# Side-chain substitutions in a minibinder against a Clostridiaceae anti-sigma factor antagonist

The target was an anti-sigma factor antagonist from Clostridiaceae, or possibly one domain of it.

Target sequence: MIIETYIQEHIKIVKISGEVNFENYREFGEGLMRSIKGSHNILLDLEGLTYLNSMGLSCIVKAYAFVKKDKRDFKLCALKEPIKKLFTITKLDKMIALYETLEDARSAYKK

Starting binder, 63 residues: MVDELEERVREARREVLRILYVEFDALEAAGKISRSERRRLLRDALDAFRALRDYVREEFFDD

This is the structural model for those sequences.
């Protein structure tokens, strides 16, 4: 799995590609925690994420808590259907903002 | 308001743990996870939800 970051219009976009599984979730969690450091609002772009298990989900929950405690926003976009379902059946979609596209999430930040 | 957010955290934690135990059972049946690895995975997941609960409490109780 690969994590790439870039800044666009004062938002740090964290693009995640590949699979997060029981073998690599610690690497994912550590990389994610490094990527969200700083002062920017965070947008996770999950278009390239093809698999996420419960440990990967927990890593995202931890990152969300950290960013929110730091008084910053944390949004997700472009979830593939199986991953979106993981958020809905755990009801994390009621706490963490999910958007269909990168453009939708960016628009939400401008308001 | 705080009670609703804390309940959402507890509910999310409960659902994630339920799924996680199903995943653990499958891995154990396949011989891919030890009991000590299972305990470590559980601890890491619980730490994430503790962090989330702490955020909820701090946001609404420290003002």

The site was a mostly helical surface with exposed hydrophobic residues, including the target's F22, Y25, M55, V61, L92 and M95. Among and around them lay S54, S58, T90 and basic residues such as R26, K68, K69 and K91. The binder laid two helices across this surface.

All structures and binding effects described here are computed estimates that experiments would need to confirm. Each mutant was made from, and compared with, the parent sequence, meaning the best design up to that point.

## V16->W

In the V16->W mutant, the binder's predicted hold on the target was weaker. The valine, on helix 1, had rested against the target's T90. Tryptophan reached instead to S54, L57 and S58 and hydrogen-bonded to the S54 backbone. Meanwhile, helix 2 lost packing against the target's Y25, R26 and V61, so the large ring may have made its contacts at the other helix's expense.

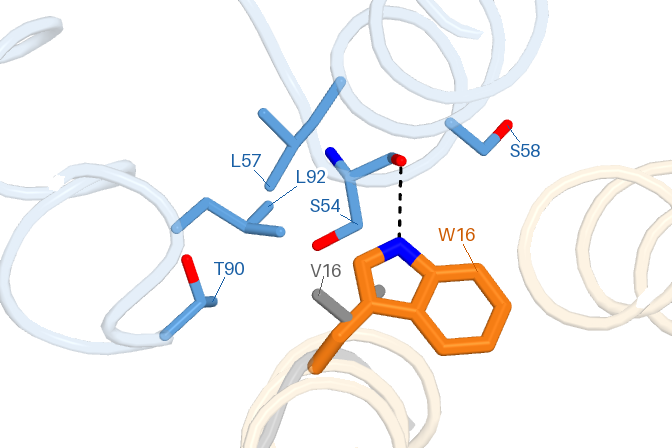
V16->W near the target's S54, L57, S58 and T90, with the old side chain gray, the new one orange and target residues blue. Only one of the repeated predictions is pictured each time, with dashes for its possible hydrogen bonds; some don't hold up in repeat predictions, and the text doesn't count them.

## D44->I

With D44->I, computed binding fell far below that of the parent sequence. On helix 2, the aspartate had leaned against the target's Y25 and hydrogen-bonded to it. Isoleucine, which cannot form that bond, touched M55 instead, and the binder's R40, A45 and L52 also lost contacts. The position seemed to need a polar partner for the tyrosine.

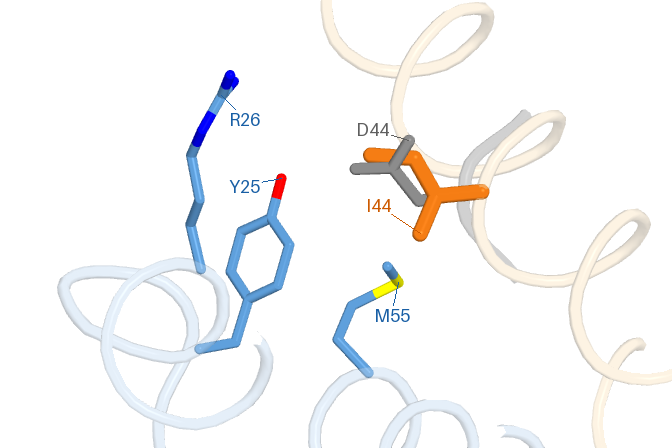
D44->I with the target's Y25, R26 and M55.

## A48->V

Modeling suggested that A48->V cost the binder much of its affinity. This helix 2 alanine had fitted against the target's S58 and K62, and the mutant could not be placed with confidence. Probably the helices approached too closely here to admit a branched side chain.

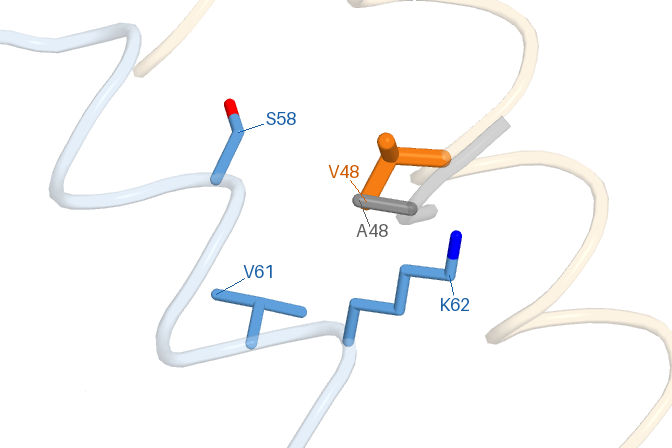
A48->V with the target's S58, V61 and K62.

## Y55->D

The Y55->D mutant was predicted to perform far worse than the parent sequence and had no reliable binding mode. The tyrosine, late in helix 2, had lain against the target's K68 and K69. An acid might seem a natural partner for lysines, but their long hydrocarbon stems also offer packing surface, which a ring can cover and a short aspartate cannot.

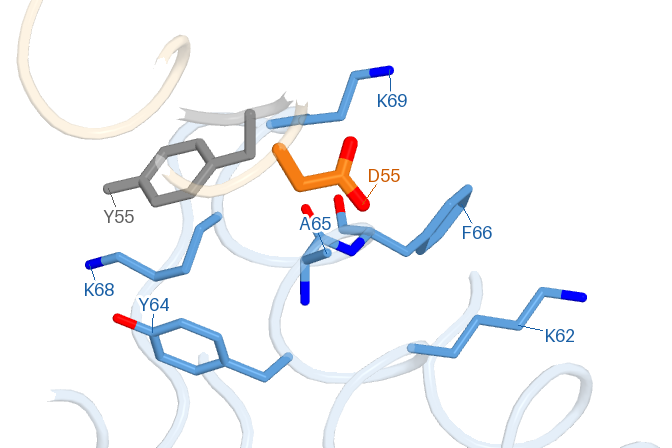
Y55->D, with the mutant laid onto the earlier design's pose beside the target's K68 and K69.

## L52->I

With L52->I, the expected affinity sank below that of the parent sequence. The leucine on helix 2 had nestled among the target's V61, Y64, A65 and M95. Isoleucine kept the others but lost V61, and helix 1 contacts shifted, with the binder's L20 leaving F22 and M55. Since the two side chains are isomers, shape was the likely problem.

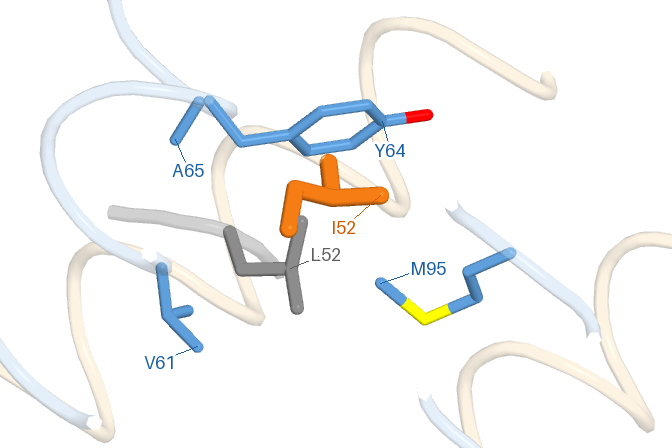
L52->I among the target's V61, Y64, A65 and M95.

## V56->T

In the V56->T mutant, the modeled hold was far weaker, and no dependable complex emerged. This helix 2 valine had only grazed the target's M95, so its contacts did not explain the loss. A hydroxyl here may have disturbed the binder's own hydrophobic packing.

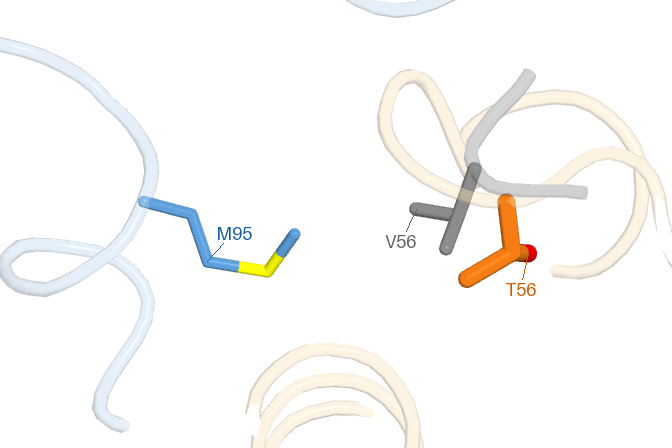
V56->T, with the mutant laid onto the earlier design's pose near the target's M95.

## R8->W

R8->W brought predicted binding down. Early in helix 1, the arginine had hydrogen-bonded to the backbone of the target's K94 while lying along M95. Tryptophan touched K94 but kept neither interaction. A long, flexible hydrogen-bond donor apparently suited this spot better than a rigid ring.

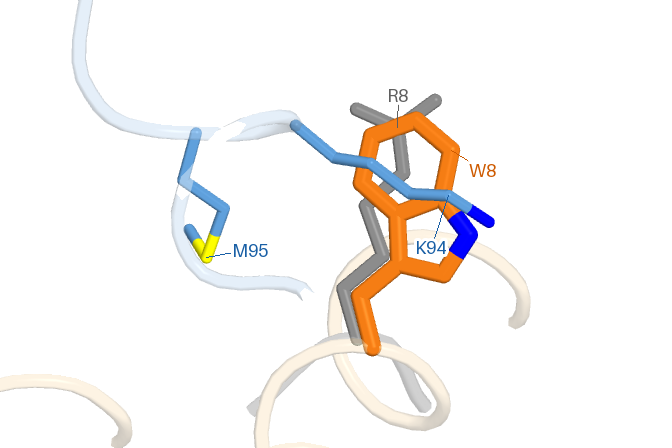
R8->W with the target's K94 and M95.

## L52->V

Modeling suggested a large loss of affinity upon L52->V, with no trustworthy placement of the binder. Valine branches near the backbone, as isoleucine does, and is shorter still. It presumably fell further short of filling the space among the target's V61, Y64, A65 and M95.

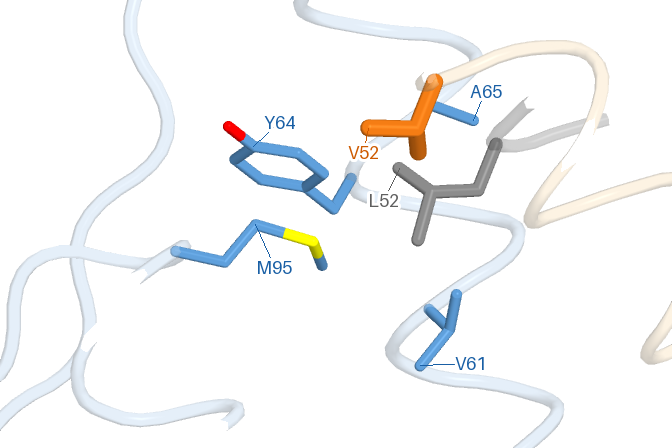
L52->V with the target's V61, Y64, A65 and M95.

## D44->E

The D44->E mutant was predicted to outperform the parent sequence. Glutamate preserved aspartate's hydrogen bond and packing with the target's Y25 and added a salt bridge to R26. The binder's A48 also gained V61, while I19 lost I89 and R40 stopped pressing against R26. The extra methylene probably let the carboxylate serve tyrosine and arginine together, which isoleucine could not do. This mutant became the parent sequence.

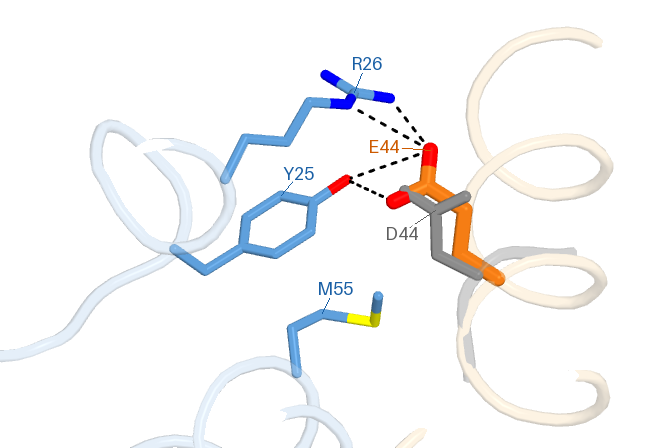
D44->E with the target's Y25, R26 and M55.

## A12->S

With A12->S, the expected affinity stayed about level. Serine kept this helix 1 alanine's contact with the target's L92 and added a hydrogen bond to the T90 backbone. That bond may only have repaid the cost of taking a hydroxyl out of water. Alanine was retained.

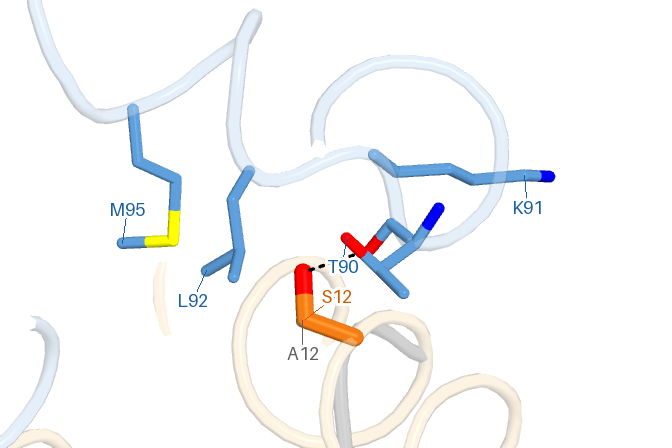
A12->S with the target's T90, K91, L92 and M95.

## Y55->D with E44 in place

When Y55->D was made in the new parent sequence, the predicted hold was again far weaker and the binding mode uncertain. The salt bridge from the binder's E44 evidently could not make up for removing the ring from the target's K68 and K69.

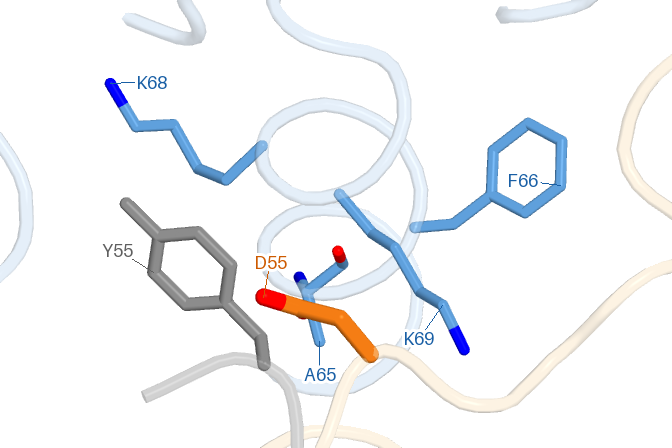
Y55->D, with the mutant laid onto the earlier design's pose near the target's A65, K68 and K69.

## L52->H

L52->H sent computed binding far down. The binder adopted a different pose, in which histidine touched the target's L86 instead of V61, Y64, A65 and M95. A polar, flat ring was probably a poor match for that hydrophobic patch. Like isoleucine and valine, it failed to stand in for leucine.

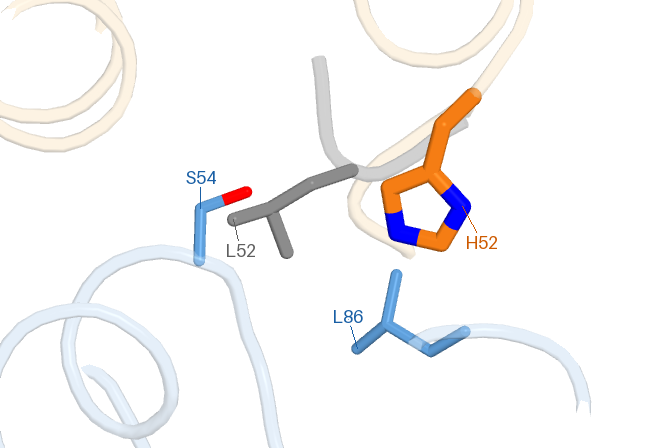
L52->H, with the old binder laid onto the new pose and the target's S54 and L86 drawn.

## A45->R

Modeling suggested that the binder lost a great deal of affinity upon A45->R. The helix 2 alanine had touched the target's M55, and arginine spread across Y25, M55 and S58. However, the binder's L41 lost Y25 and M55, and L20 lost M55. Although I19 and F24 gained contacts, the bulky, charged side chain appeared to crowd out better hydrophobic packing.

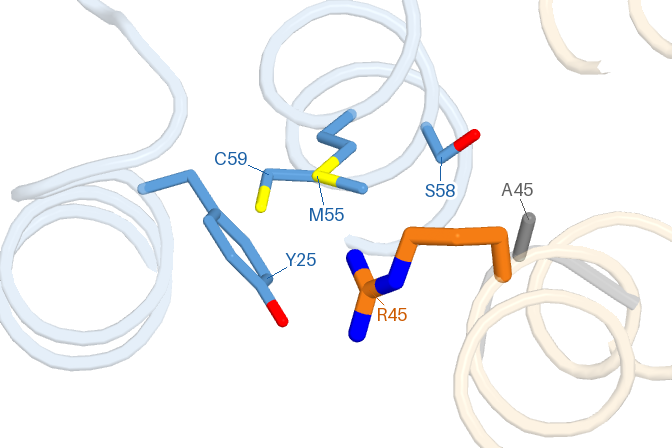
A45->R with the target's Y25, M55 and S58.

## R40->E

The R40->E mutant was predicted to perform much like the parent sequence. The helix 2 arginine had stood near the target's R26, so reversing its charge removed a possible repulsion. But glutamate formed no lasting contact, perhaps because the binder's E44 already engaged R26. Small packing gains at the binder's I19 and F24 brought no clear benefit, and R40 stayed.

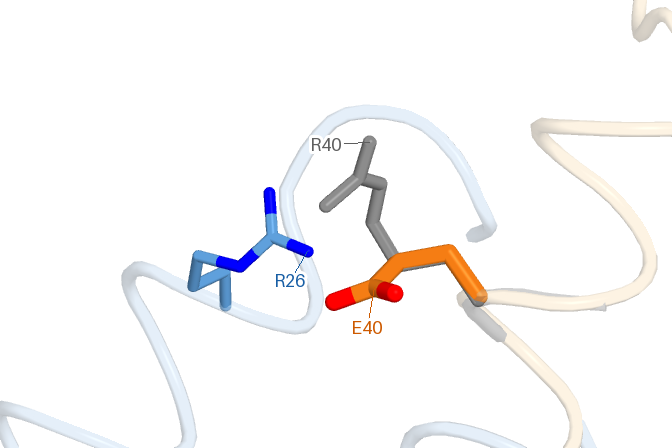
R40->E with the target's R26.

## E23->D

With E23->D, the expected affinity dropped below that of the parent sequence. This helix 1 glutamate had sat against the target's S54, hydrogen-bonding to both its side chain and its backbone. Aspartate kept only the side-chain bond. The binder's I19 and F24 again gained contacts, but these apparently could not offset the acid's shorter reach.

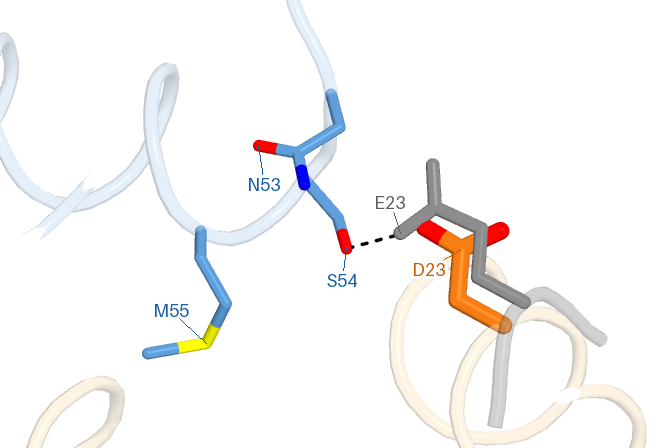
E23->D with the target's N53, S54 and M55.

## K32->F

In the K32->F mutant, the predicted hold was far weaker. Neither residue at this position, in the loop between the binder's helices, had a persistent target contact, so the interface offered no explanation. An exposed aromatic ring might have unsettled the turn.

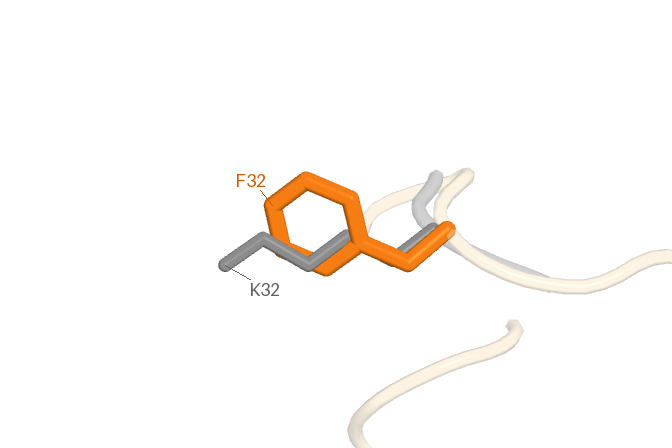
K32->F, with no target residue close enough to be drawn.

## L41->F

L41->F left computed binding essentially flat. In the parent sequence, this helix 2 leucine lay against the target's Y25 and M55. Phenylalanine kept both and also reached F22. The patch seemed to accept either hydrophobic shape without rewarding the larger one, and leucine was kept.

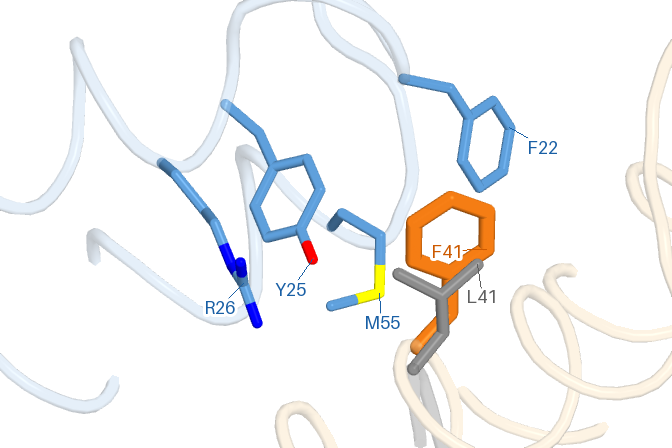
L41->F with the target's F22, Y25 and M55.

## E15->R

Modeling suggested that the binder gained affinity upon E15->R. The helix 1 glutamate had simply rested on the target's T90. Arginine kept that contact, extended along K91 and hydrogen-bonded to the I89 backbone. The binder's I19 regained I89, while E11 lost its packing with K91 and A45 with M55. The backbone bond and added packing probably outweighed the positive charge now near K91. This substitution was carried forward.

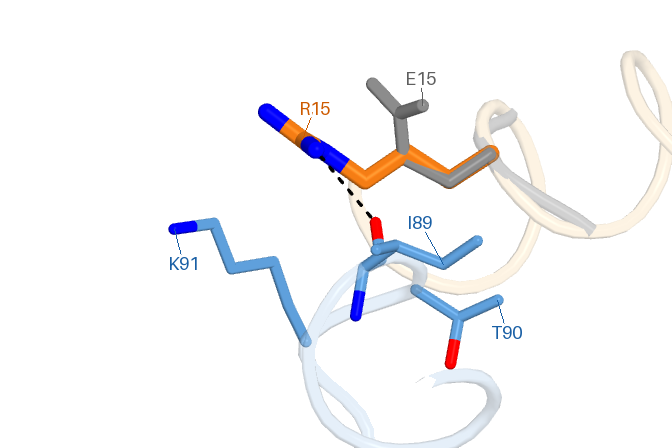
E15->R with the target's I89, T90 and K91.

## The resulting design: E15->R + D44->E

The best design overall carried E15->R + D44->E. It was predicted to bind better than the starting binder, and its interface was modeled with confidence.

Final sequence: MVDELEERVREARRRVLRILYVEFDALEAAGKISRSERRRLLREALDAFRALRDYVREEFFDD

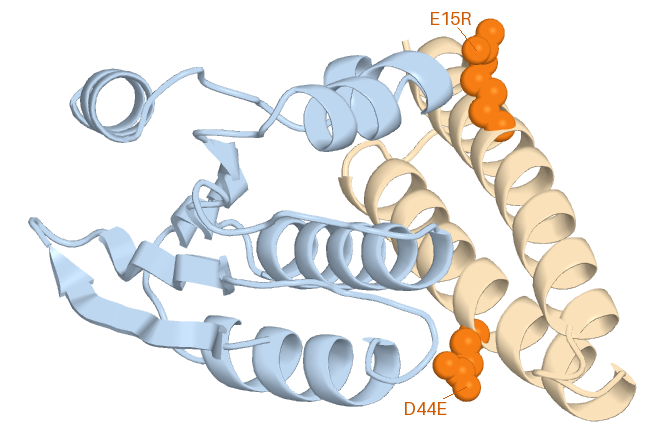
The whole final complex, with the target pale blue, the binder pale orange and the side chains that differ from the start as orange spheres.

## What this target wants from a binder

The predictions favored closely fitted hydrophobic side chains along helix 2. Binder position 52 preferred leucine against the target's V61, Y64, A65 and M95, and position 55 preferred tyrosine to aspartate against K68 and K69. Alanine suited the apparently tight positions 45 and 48, while position 41 accepted leucine or phenylalanine. On helix 1, valine did better than tryptophan at 16, and alanine or serine served at 12.

Among polar residues, the predictions favored long reach. Binder glutamates at 23 and 44 beat aspartates, engaging the target's S54 and its Y25 and R26, respectively. Arginines at 8 and 15 reached the target's backbone at K94 and I89.

The models argued against adding bulk at close approaches, removing the acid at 44, and choosing charges solely to complement this basic surface. Extra contacts alone did not ensure better predicted binding. Even binder residues with little or no target contact, V56 and K32, were best left as they were, possibly because they supported the fold.